A tryptophan, with its broad aromatic ring, is the most distinctive residue on the surface of broad-specificity NMP kinase considered here. The same site includes prolines, alanines and several acidic side chains.

The target's sequence is: MAGLHLVGGAPGSGKSTVLPLLAAEPFAAVDFDELLEPGGRLLGTVIASPAASALWPSYNGLWARVVSLLLRAGRPVLVTCPLTPAEWAEATAGVEGLPPAEWARLDCADADRADRLSVRGWQQGRIEGALADARELRRLVDREFTTTGRSPTEVAAELARWVTGGAPGRDRPAGSRPGDHLSS

The starting design, a 65-residue minibinder, is: MKTLDEQAEDFAEEKGFTLRQQMKFFKEFPKFKDDVDDDDDDDDDERREKLIKFSRDFFRRVFFN

Predicted complex (target, then binder):
């Protein structure tokens, strides 16, 4: 069965830089927000608003169904998302045929995150929010891909090896190469 | 002048909630609105104060837990 890989990452982790570099890979690499219409809308409603509060469980469930269809078609899937493993488990509780997700976090040092978001024009309170999100993910997800001190191309290659590293007939024991260390 | 929805959006923008934090904040919002609507005698200032308390309580849970 094609594998499901979920990558959590707080704002400033480098998801938007790394994800396009995976476009040519033999798996689907998508961001959780890609089902949204322009302006962050779902069926006309801005999803990050009070009016959309009832839609979030449905949106999460829609993603679970989209992922299920891709996997059934034999295509491995990587999704970058703001969810925790518990939130994904809640969203998928009623969806049959989903394999267990392998989780990783795309992360970076706090100083790098703050610098990146500051250059992006974020105010300090919003930067603090992103730092809090990152700390939560570190508690919840062990596997890390760091963007501190790494080129986007290096991180994309590591992610691609992680997604494809379980291919039948290819023996690559964990920890046999420096690059393999980052996939665990 | 502003509705409770618009005030909640302003609070989230002012505090810089991430998308994930906004998702959680607005998931709790319908129950808050039902509770405020059950108090028929609130004026606009009282409703604003209740919204501020709700929003600050959420902020403390997310940023300090």
């Amino acid at each position: 069965m094609a594998g499901l890989h979920l990558v959590g990452g707080a704002p400033g982790s480098g998801k938007s830089t790394v994800l396009p570099l995976l476009a040519a890979e033999p798996f689907a690499a998508v961001d959780f927000d890609e089902l949204l219409e322009p302006g962050g809308r779902l069926l006309g409603t801005v999803i990050a608003s009070p009016a959309a509060s009832a839609l979030w469980p449905s949106y999460n469930g829609l993603w679970a169904r989209v992922v299920s269809l891709l996997l059934r078609a034999g295509r491995p899937v990587l999704v970058t998302c703001p969810l925790t493993p518990a939130e994904w488990a809640e969203a998928t509780a009623g969806v049959e045929g989903l394999p267990p997700a392998e989780w990783a976090r795309l992360d970076c040092a706090d100083a790098d995150r703050a610098d990146r978001l500051s250059v992006r024009g974020w105010q300090q309170g919003r930067i603090e929010g992103a730092l809090a999100d990152a700390r939560e993910l570190r508690r919840l997800v062990d596997r890390e891909f760091t963007t501190t001190g790494r080129s986007p191309t290096e991180v994309a290659a590591e992610l691609a090896r992680w997604v494809t590293g379980g291919a039948p007939g290819r023996d690559r024991p964990a920890g046999s190469r420096p690059g393999d260390h980052l996939s665990s | 002048m502003k509705t409770l929805d618009e005030q909640a959006e302003d609070f989230a923008e002012e505090k810089g909630f991430t998308l994930r934090q906004q998702m959680k904040f607005f998931k709790e919002f319908p129950k808050f609105k039902d509770d405020v609507d059950d108090d028929d005698d609130d004026d606009d200032d009282e409703r604003r104060e209740k919204l501020i308390k709700f929003s600050r309580d959420f902020f403390r849970r997310v940023f300090f837990n």

All structures here are predicted, and every verdict on binding is computed from their interfaces rather than measured. Mutations are always in the binder, and each mutant is built from and compared with the best design so far, called the reference.

## Mutant 1

The starting design has no reliable placement on the target, so its Met23, Lys24 and Phe29, all on helix 2, have no assignable contacts. Would you expect M23I+K24R+F29Y to help this binder engage the target?

Yes, it is predicted to help, and this mutant becomes the reference. Ile23 rests against the target's Trp56, Arg24 forms salt bridges with target Glu87 and Glu136, and Tyr29 lies against target Pro50. Matching nonpolar surface to rings and positive charge to acids plausibly settles the helix, though no single mutation can take the credit.

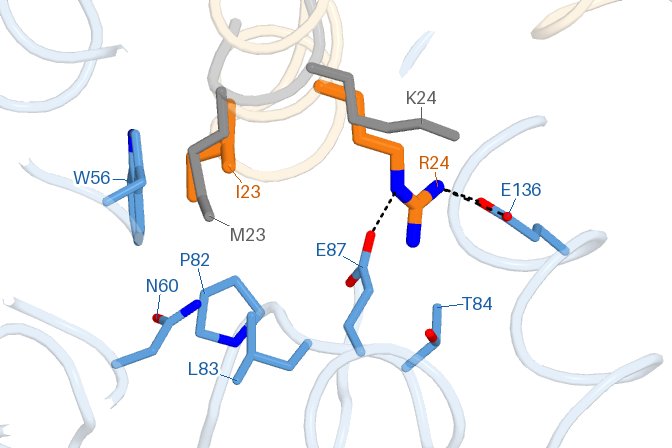
M23I+K24R is shown near target Trp56, Glu87 and Glu136, with old side chains gray, new ones orange and target residues blue. Throughout, dashed lines are the polar contacts of just the one model drawn; the discussion ignores those that don't recur across predictions.

## Mutant 2

The binder's Gln22 touches target Ala48, Lys27 pairs with target Glu90, and Pro30 grazes target Ser53. Can Q22D+K27Y+P30V be regarded as beneficial for engagement?

No, it is predicted to be highly detrimental, and no dependable bound arrangement emerges. Removing a positive charge while adding a negative one may suit this acidic surface poorly.

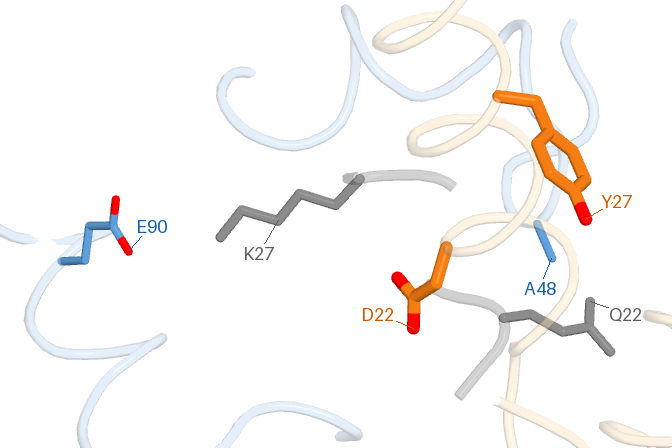
Q22D+K27Y is overlaid on the reference's pose beside target Ala48 and Glu90.

## Mutant 3

In the reference, Ile23 meets target Trp56, Phe26 covers target Ala48, Ser49 and Pro50, and Tyr29 also meets that proline. Does I23V+F26M+Y29F make the association less stable?

Yes, the modelled association becomes much less stable, with no clear docking position. Valine is shorter than isoleucine and methionine lacks a flat ring, so the nonpolar patch probably fits less well. The missing tyrosine hydroxyl could also matter.

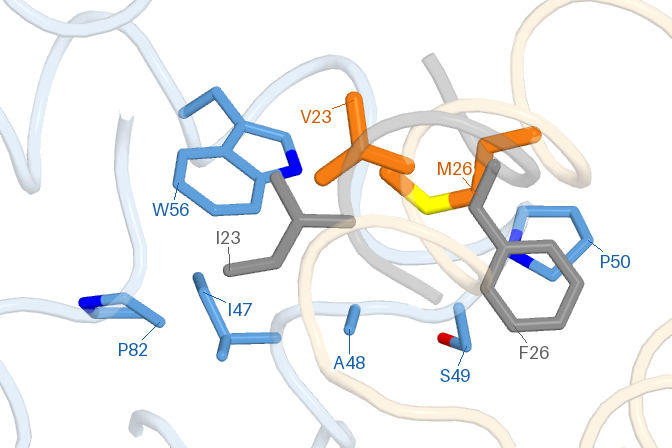
I23V+F26M appears with target Ala48, Ser49, Pro50 and Trp56.

## Mutant 4

The binder's loop residue Thr18 touches target Pro11, Ala130 and Asp133, hydrogen-bonding to the last. Its Arg20, on helix 2, lies against target Pro82 and Leu137 and forms salt bridges with target Asp133 and Glu136. Should T18F+R20A go into the affinity-maturation round?

No, it seems to undermine predicted binding severely, leaving the binder's position uncertain. Neither new side chain can hydrogen-bond to a carboxylate, which likely leaves those acids without partners.

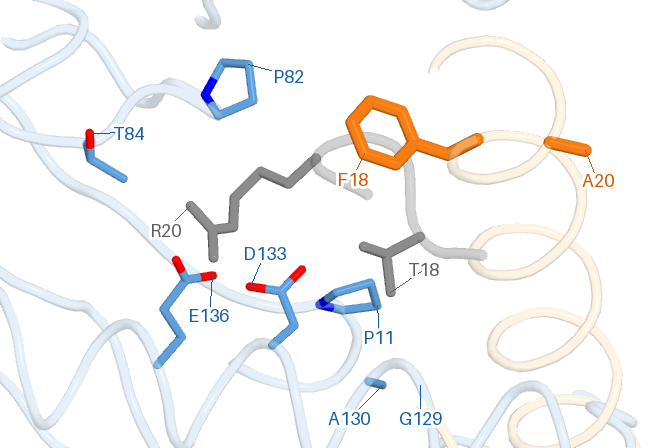
T18F+R20A is laid onto the reference's pose near target Pro11, Asp133 and Glu136.

## Mutant 5

Phe63, on the binder's helix 3, sits against target Glu128, Gly129 and Ala132, while Arg20 holds its two target acids and Ile23 touches target Trp56. Is binding impaired by R20A+I23V+F63S?

Yes, computed binding is badly impaired, and no convincing complex forms. All three side chains shrink, so the cause may be lost charge pairing, lost packing or both.

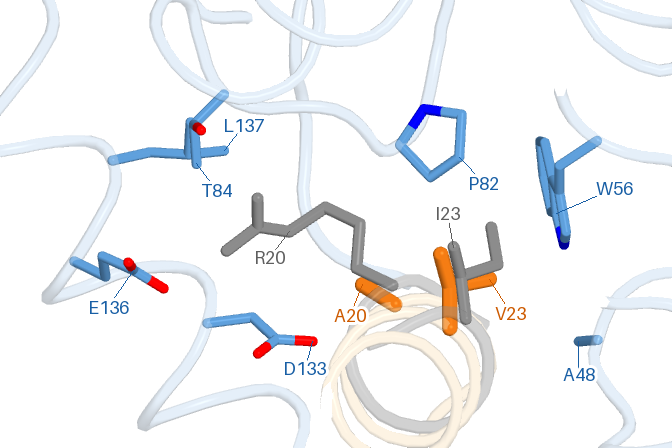
R20A+I23V is shown with target Trp56, Pro82, Asp133 and Glu136.

## Mutant 6

The binder's Gly16 brushes target Arg126 from a loop, Phe26 covers target Ala48 to Pro50, and the terminal Asn65 has a backbone hydrogen bond to target Arg139. If G16K+F26I+N65L is introduced, is binding predicted to drop?

Yes, it is predicted to drop, and the placement becomes unreliable. Branched isoleucine may cover that stretch less well than a ring, or the loop may need glycine's flexibility.

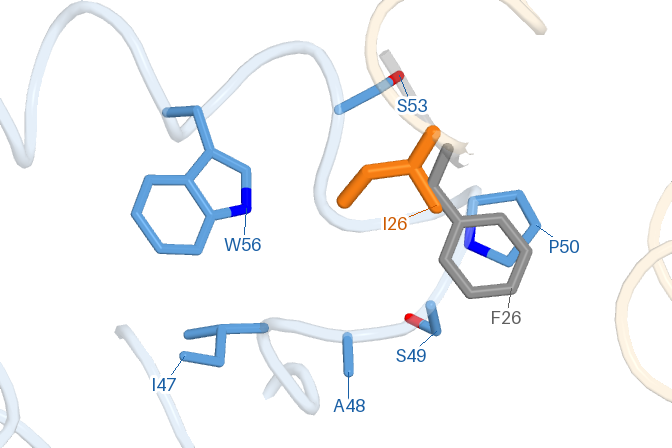
F26I is drawn beside target Ala48, Ser49 and Pro50.

## Mutant 7

On helix 2 of the binder, Arg24 pairs with target Glu87 and Glu136, and Lys27 with target Glu90. Would you expect R24A+K27A to help engagement?

No, it is expected to hinder engagement greatly, with no well-defined complex. Alanine can make none of these salt bridges, which suggests that positive charge matters at one or both positions.

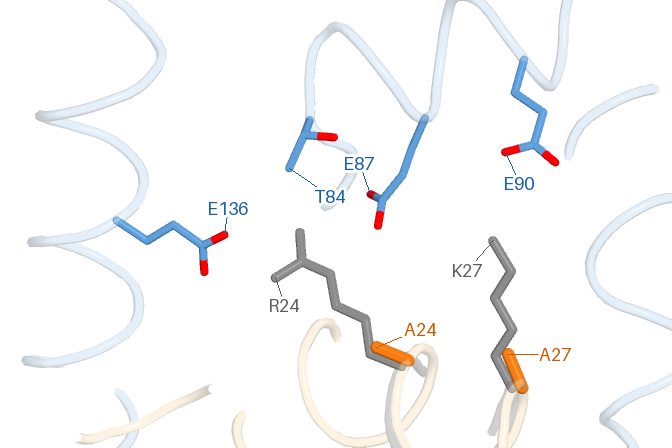
R24A+K27A appears with target Glu87, Glu90 and Glu136.

## Mutant 8

Lys15, on the binder's helix 1, only skims target Gly125 and Arg126, whereas Arg20 bridges target Asp133 and Glu136. Can K15R+R20N be regarded as beneficial?

No, the prediction is that it is detrimental, and the binder finds no settled position. Position 15 keeps its charge, so the likelier cause is the short, neutral asparagine facing two acids.

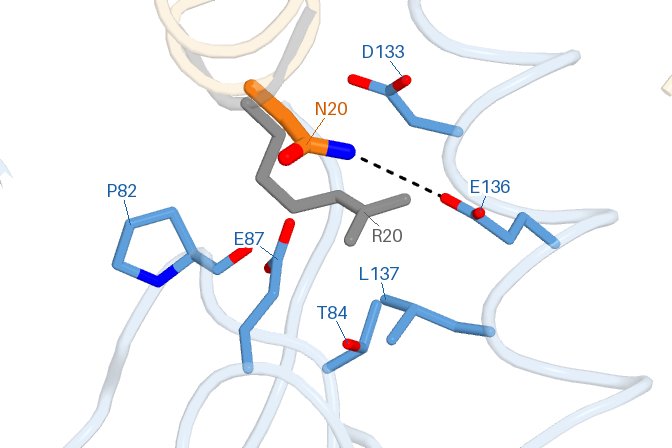
R20N is shown near target Pro82, Asp133 and Glu136.

## Mutant 9

The binder's Ile23 leans on target Trp56, and its neighbour Arg24 engages target Glu87 and Glu136. Does I23A+R24Y make the association less stable?

Yes, it is predicted to be far less stable, and no contacts can be assigned with confidence. Alanine offers the tryptophan little surface and tyrosine offers the acids no charge, so packing and electrostatics probably suffer together.

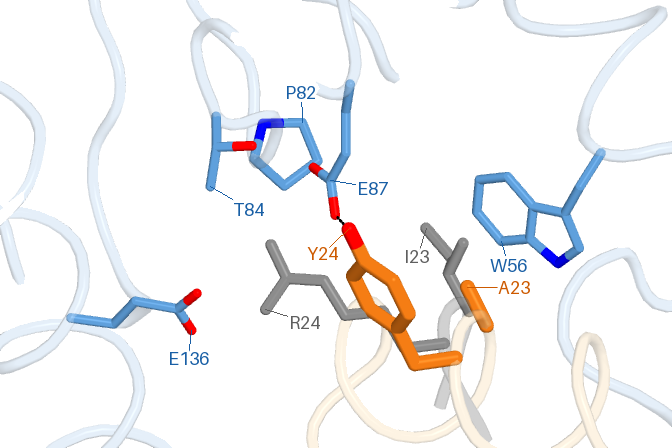
I23A+R24Y is drawn with target Trp56, Glu87 and Glu136.

## Mutant 10

The reference's Arg24 bridges target Glu87 and Glu136, and its Asn65 makes a backbone hydrogen bond to target Arg139. Should R24K+N65G go into the affinity-maturation round?

It is optional: predicted binding is about the same, and the reference stays. Lys24 keeps only the bridge to target Glu136, and Gly65 has no consistent contact. Binder Arg20 gains a hydrogen bond to the backbone of target Pro82, while it and binder Thr18 lose some packing. Either positive side chain seems adequate at position 24, and the terminal contact looks dispensable.

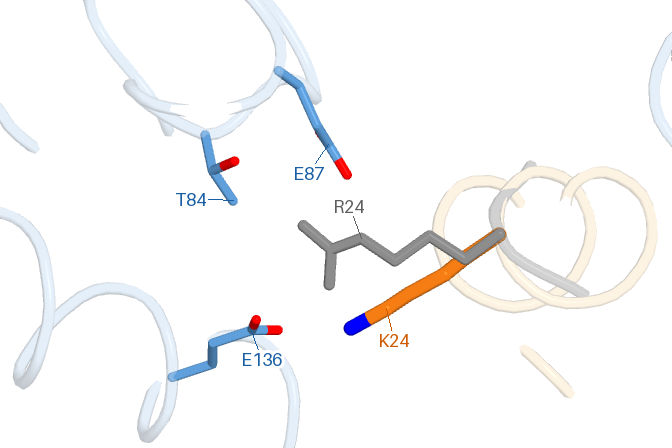
R24K appears beside target Thr84, Glu87 and Glu136.

## Mutant 11

Leu19, on the binder's helix 2, scarcely reaches target Asp33 and Ala48, and Phe59 on helix 3 has no regular target partner. Is binding impaired by L19F+F59R?

Not at all; predicted binding is greatly enhanced, and this becomes the reference. Phe19 nestles among target Ile47, Ala48, Trp56 and Pro82, while Arg59 forms a salt bridge with target Glu128. Target Ala48 now meets binder Ile23 instead of Gln22. The larger ring appears to fill space that leucine leaves open, but the new charge pair may share in the gain.

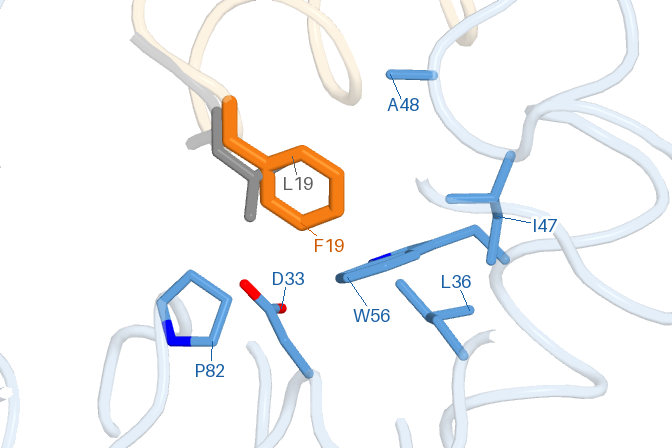
L19F is shown among target Ile47, Ala48, Trp56 and Pro82.

## Mutant 12

The binder's Ile23 now touches target Ile47, Ala48 and Trp56. Its Phe63 rests on target Glu128, Gly129 and Ala132, with a backbone hydrogen bond to target Arg135. With I23Y+F63P, is binding predicted to drop?

Yes, it is predicted to drop steeply, without a trustworthy bound structure. Tyrosine may crowd the tryptophan, while proline removes an aromatic surface and tends to disrupt helices.

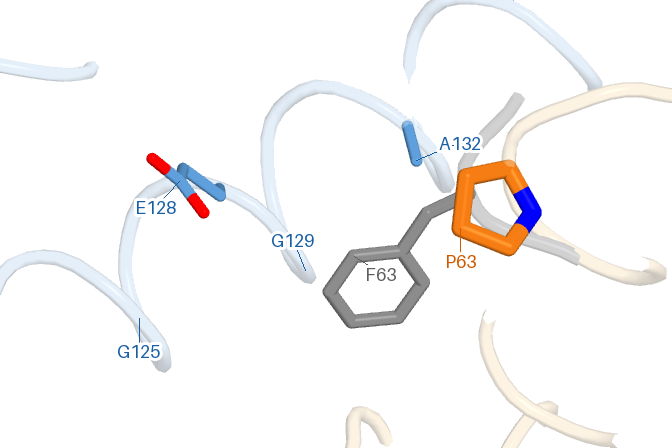
F63P is overlaid on the reference's pose near target Glu128, Gly129 and Ala132.

## Mutant 13

Binder Arg20 touches target Pro82 and bridges target Asp133 and Glu136, while binder Ile23 and Phe26 together cover target Ile47 to Pro50 and Trp56. Would you expect R20Q+I23V+F26Y to help engagement?

No, it is predicted to hinder engagement. Gln20 still meets target Pro82 but makes no salt bridges, Val23 no longer reaches target Ile47, and Tyr26 preserves the old ring's contacts. Binder Arg59 also loses its bridge. A new hydrogen bond from binder Gln21 to target Asp133 apparently cannot offset these losses.

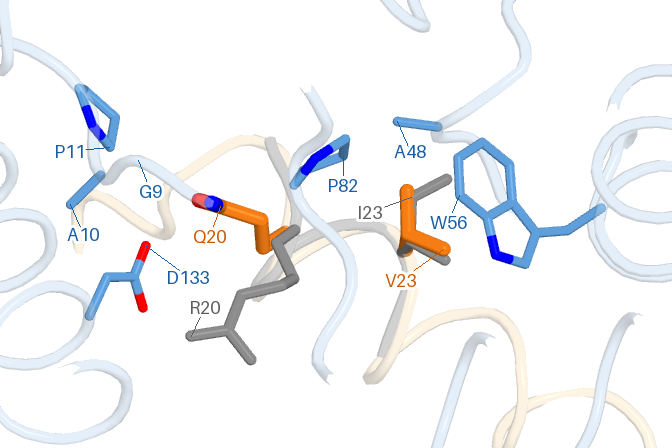
R20Q+I23V is drawn with target Ala48, Trp56, Pro82 and Asp133.

## Mutant 14

In the reference, Arg20 and Arg24 both pair with target Glu136, and Arg20 also with target Asp133. Can R20N+R24H be regarded as beneficial?

No, it is computed to be strongly detrimental, and the docking becomes uncertain. Asparagine is neutral and histidine mostly so, and both are shorter than arginine, which probably leaves the acidic patch unmatched.

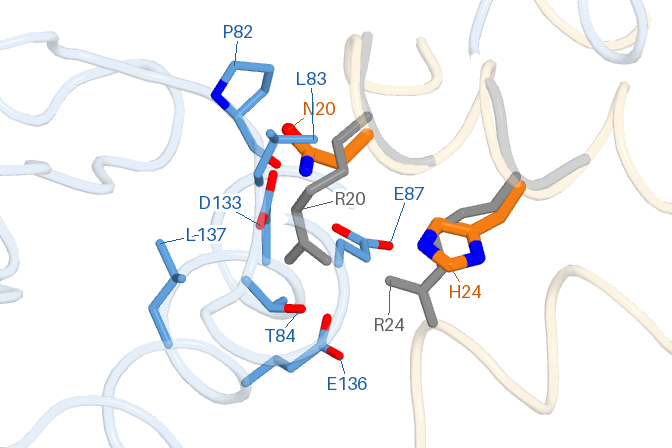
R20N+R24H is laid onto the reference's pose beside target Glu87, Asp133 and Glu136.

## Mutant 15

The binder's Ile23 contacts target Ile47, Ala48 and Trp56, while its Lys27 now just grazes that tryptophan. Does I23M+K27Y make the association less stable?

Yes, the modelled association is less stable. Met23 keeps the same partners, Tyr27 lies against target Trp56 and Pro57, and binder Gln21 and Asn65 gain contacts. However, binder Phe19 loses its packing against target Trp56 and Pro82. The new side chains may unseat that ring, a cost that extra contacts elsewhere need not repay.

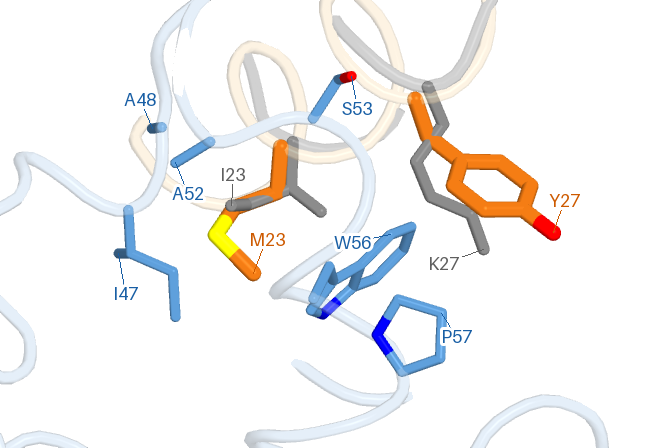
I23M+K27Y appears with target Ile47, Ala48, Trp56 and Pro57.

## Mutant 16

Glu9, on the binder's helix 1, touches target Pro50, and Phe19 sits among target Ile47, Ala48, Trp56 and Pro82. Should E9Q+F19Y go into the affinity-maturation round?

Yes, it seems to boost predicted binding greatly, and it becomes the reference. Gln9 hydrogen-bonds to the backbone of target Ala48 and touches target Ser49 and Pro50. Tyr19 trades the tryptophan contact for packing and a hydrogen bond with target Asp33. Binder Ile23 shifts from target Ala48 to Pro82, and binder Arg24 swaps its bridge with target Glu136 for a hydrogen bond to that proline's backbone. Each mutation places a donor beside an acceptor, a likely source of the gain, though their shares cannot be separated.

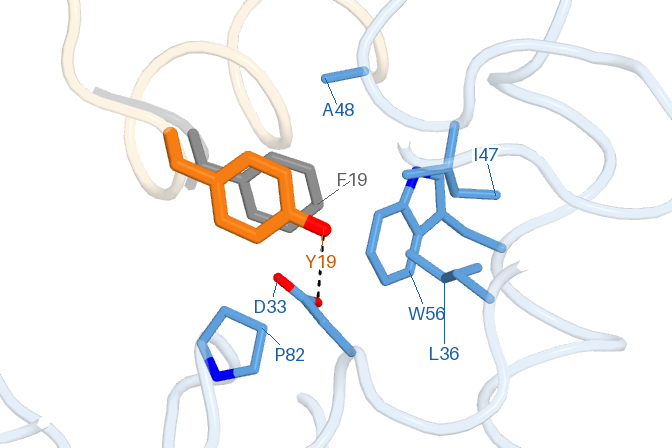
F19Y is shown with target Asp33, Ile47, Ala48 and Pro82.

## Mutant 17

The binder's Asp5, on helix 1, touches target Pro50, Gln9 bonds to the backbone of target Ala48, and Ile23 meets target Trp56 and Pro82. Is binding impaired by D5I+Q9T+I23H?

Yes, predicted binding is severely impaired, with no credible placement. Threonine may be too short to reach the backbone, and histidine brings polarity into a nonpolar contact.

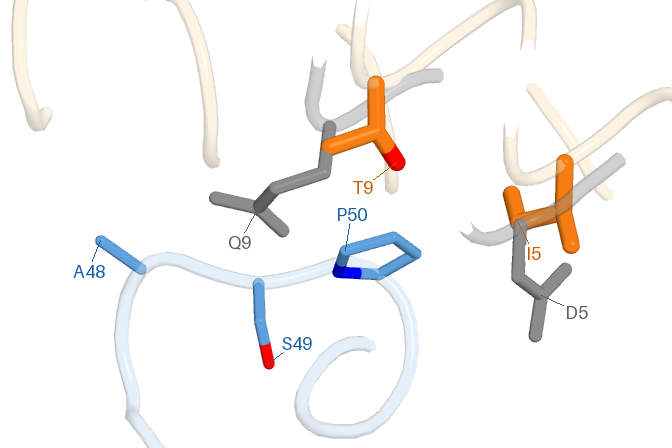
D5I+Q9T is drawn near target Ala48, Ser49 and Pro50.

## Mutant 18

Binder Asp5 lies against target Pro50, and binder Ile23 against target Trp56 and Pro82. Assuming D5Y+I23L is introduced, is binding predicted to drop?

Yes, it is predicted to drop sharply. Both positions keep their partners, with Tyr5 adding target Ala51 and Leu23 adding target Ala48, but binder Gln9 loses its backbone hydrogen bond. That loss may contribute, although the contacts do not fully explain so large a fall.

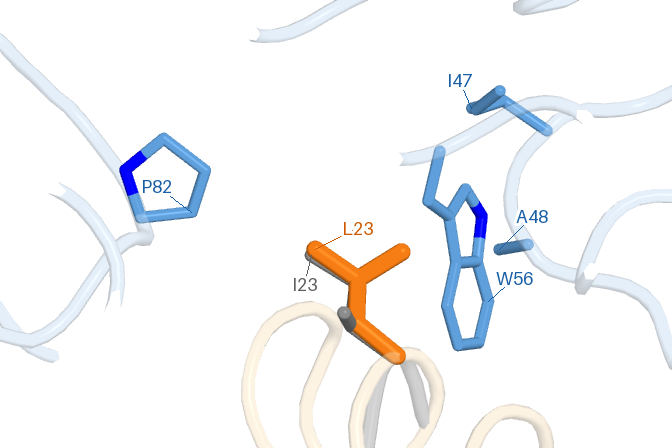
I23L appears among target Ile47, Ala48, Trp56 and Pro82.

## The design and its target

The best design overall is mutant 16, which carries E9Q+L19Y+M23I+K24R+F29Y+F59R relative to the start. It is predicted to bind far better, through a confidently modelled interface.

Its sequence is: MKTLDEQAQDFAEEKGFTYRQQIRFFKEYPKFKDDVDDDDDDDDDERREKLIKFSRDFRRRVFFN

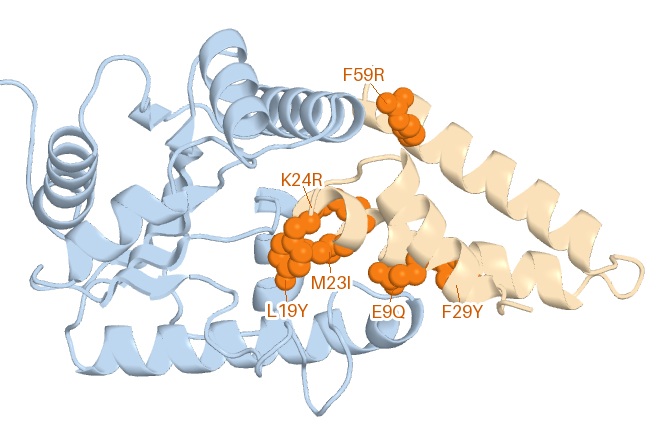
The whole final complex shows the target in pale blue, the binder in pale orange and the side chains that differ from the start as orange spheres.

The predictions favor a binder whose helix 2 matches both the nonpolar and the acidic parts of the site. For the first, they favor an aromatic ring at position 19, with tyrosine able to reach target Asp33, isoleucine at 23 against target Trp56 and Pro82, and rings at 26 and 29 beside target Pro50. For the second, they favor arginine at 20 for target Asp133 and Glu136, supported by threonine at 18, and positive side chains at 24 and 27, which both pair with target Glu87 in the final model. On the binder's other helices, Gln9 bonds to the target's backbone, Arg59 pairs with target Glu128, and Phe63 lies along a target helix.

The predictions disfavor neutralizing binder position 20 or 24, removing the ring at 26 or 63, replacing Ile23, or disturbing Gln9's hydrogen bond, although each of these is tested only alongside other mutations. They also warn against adding bulk that gains contacts at the expense of existing ones.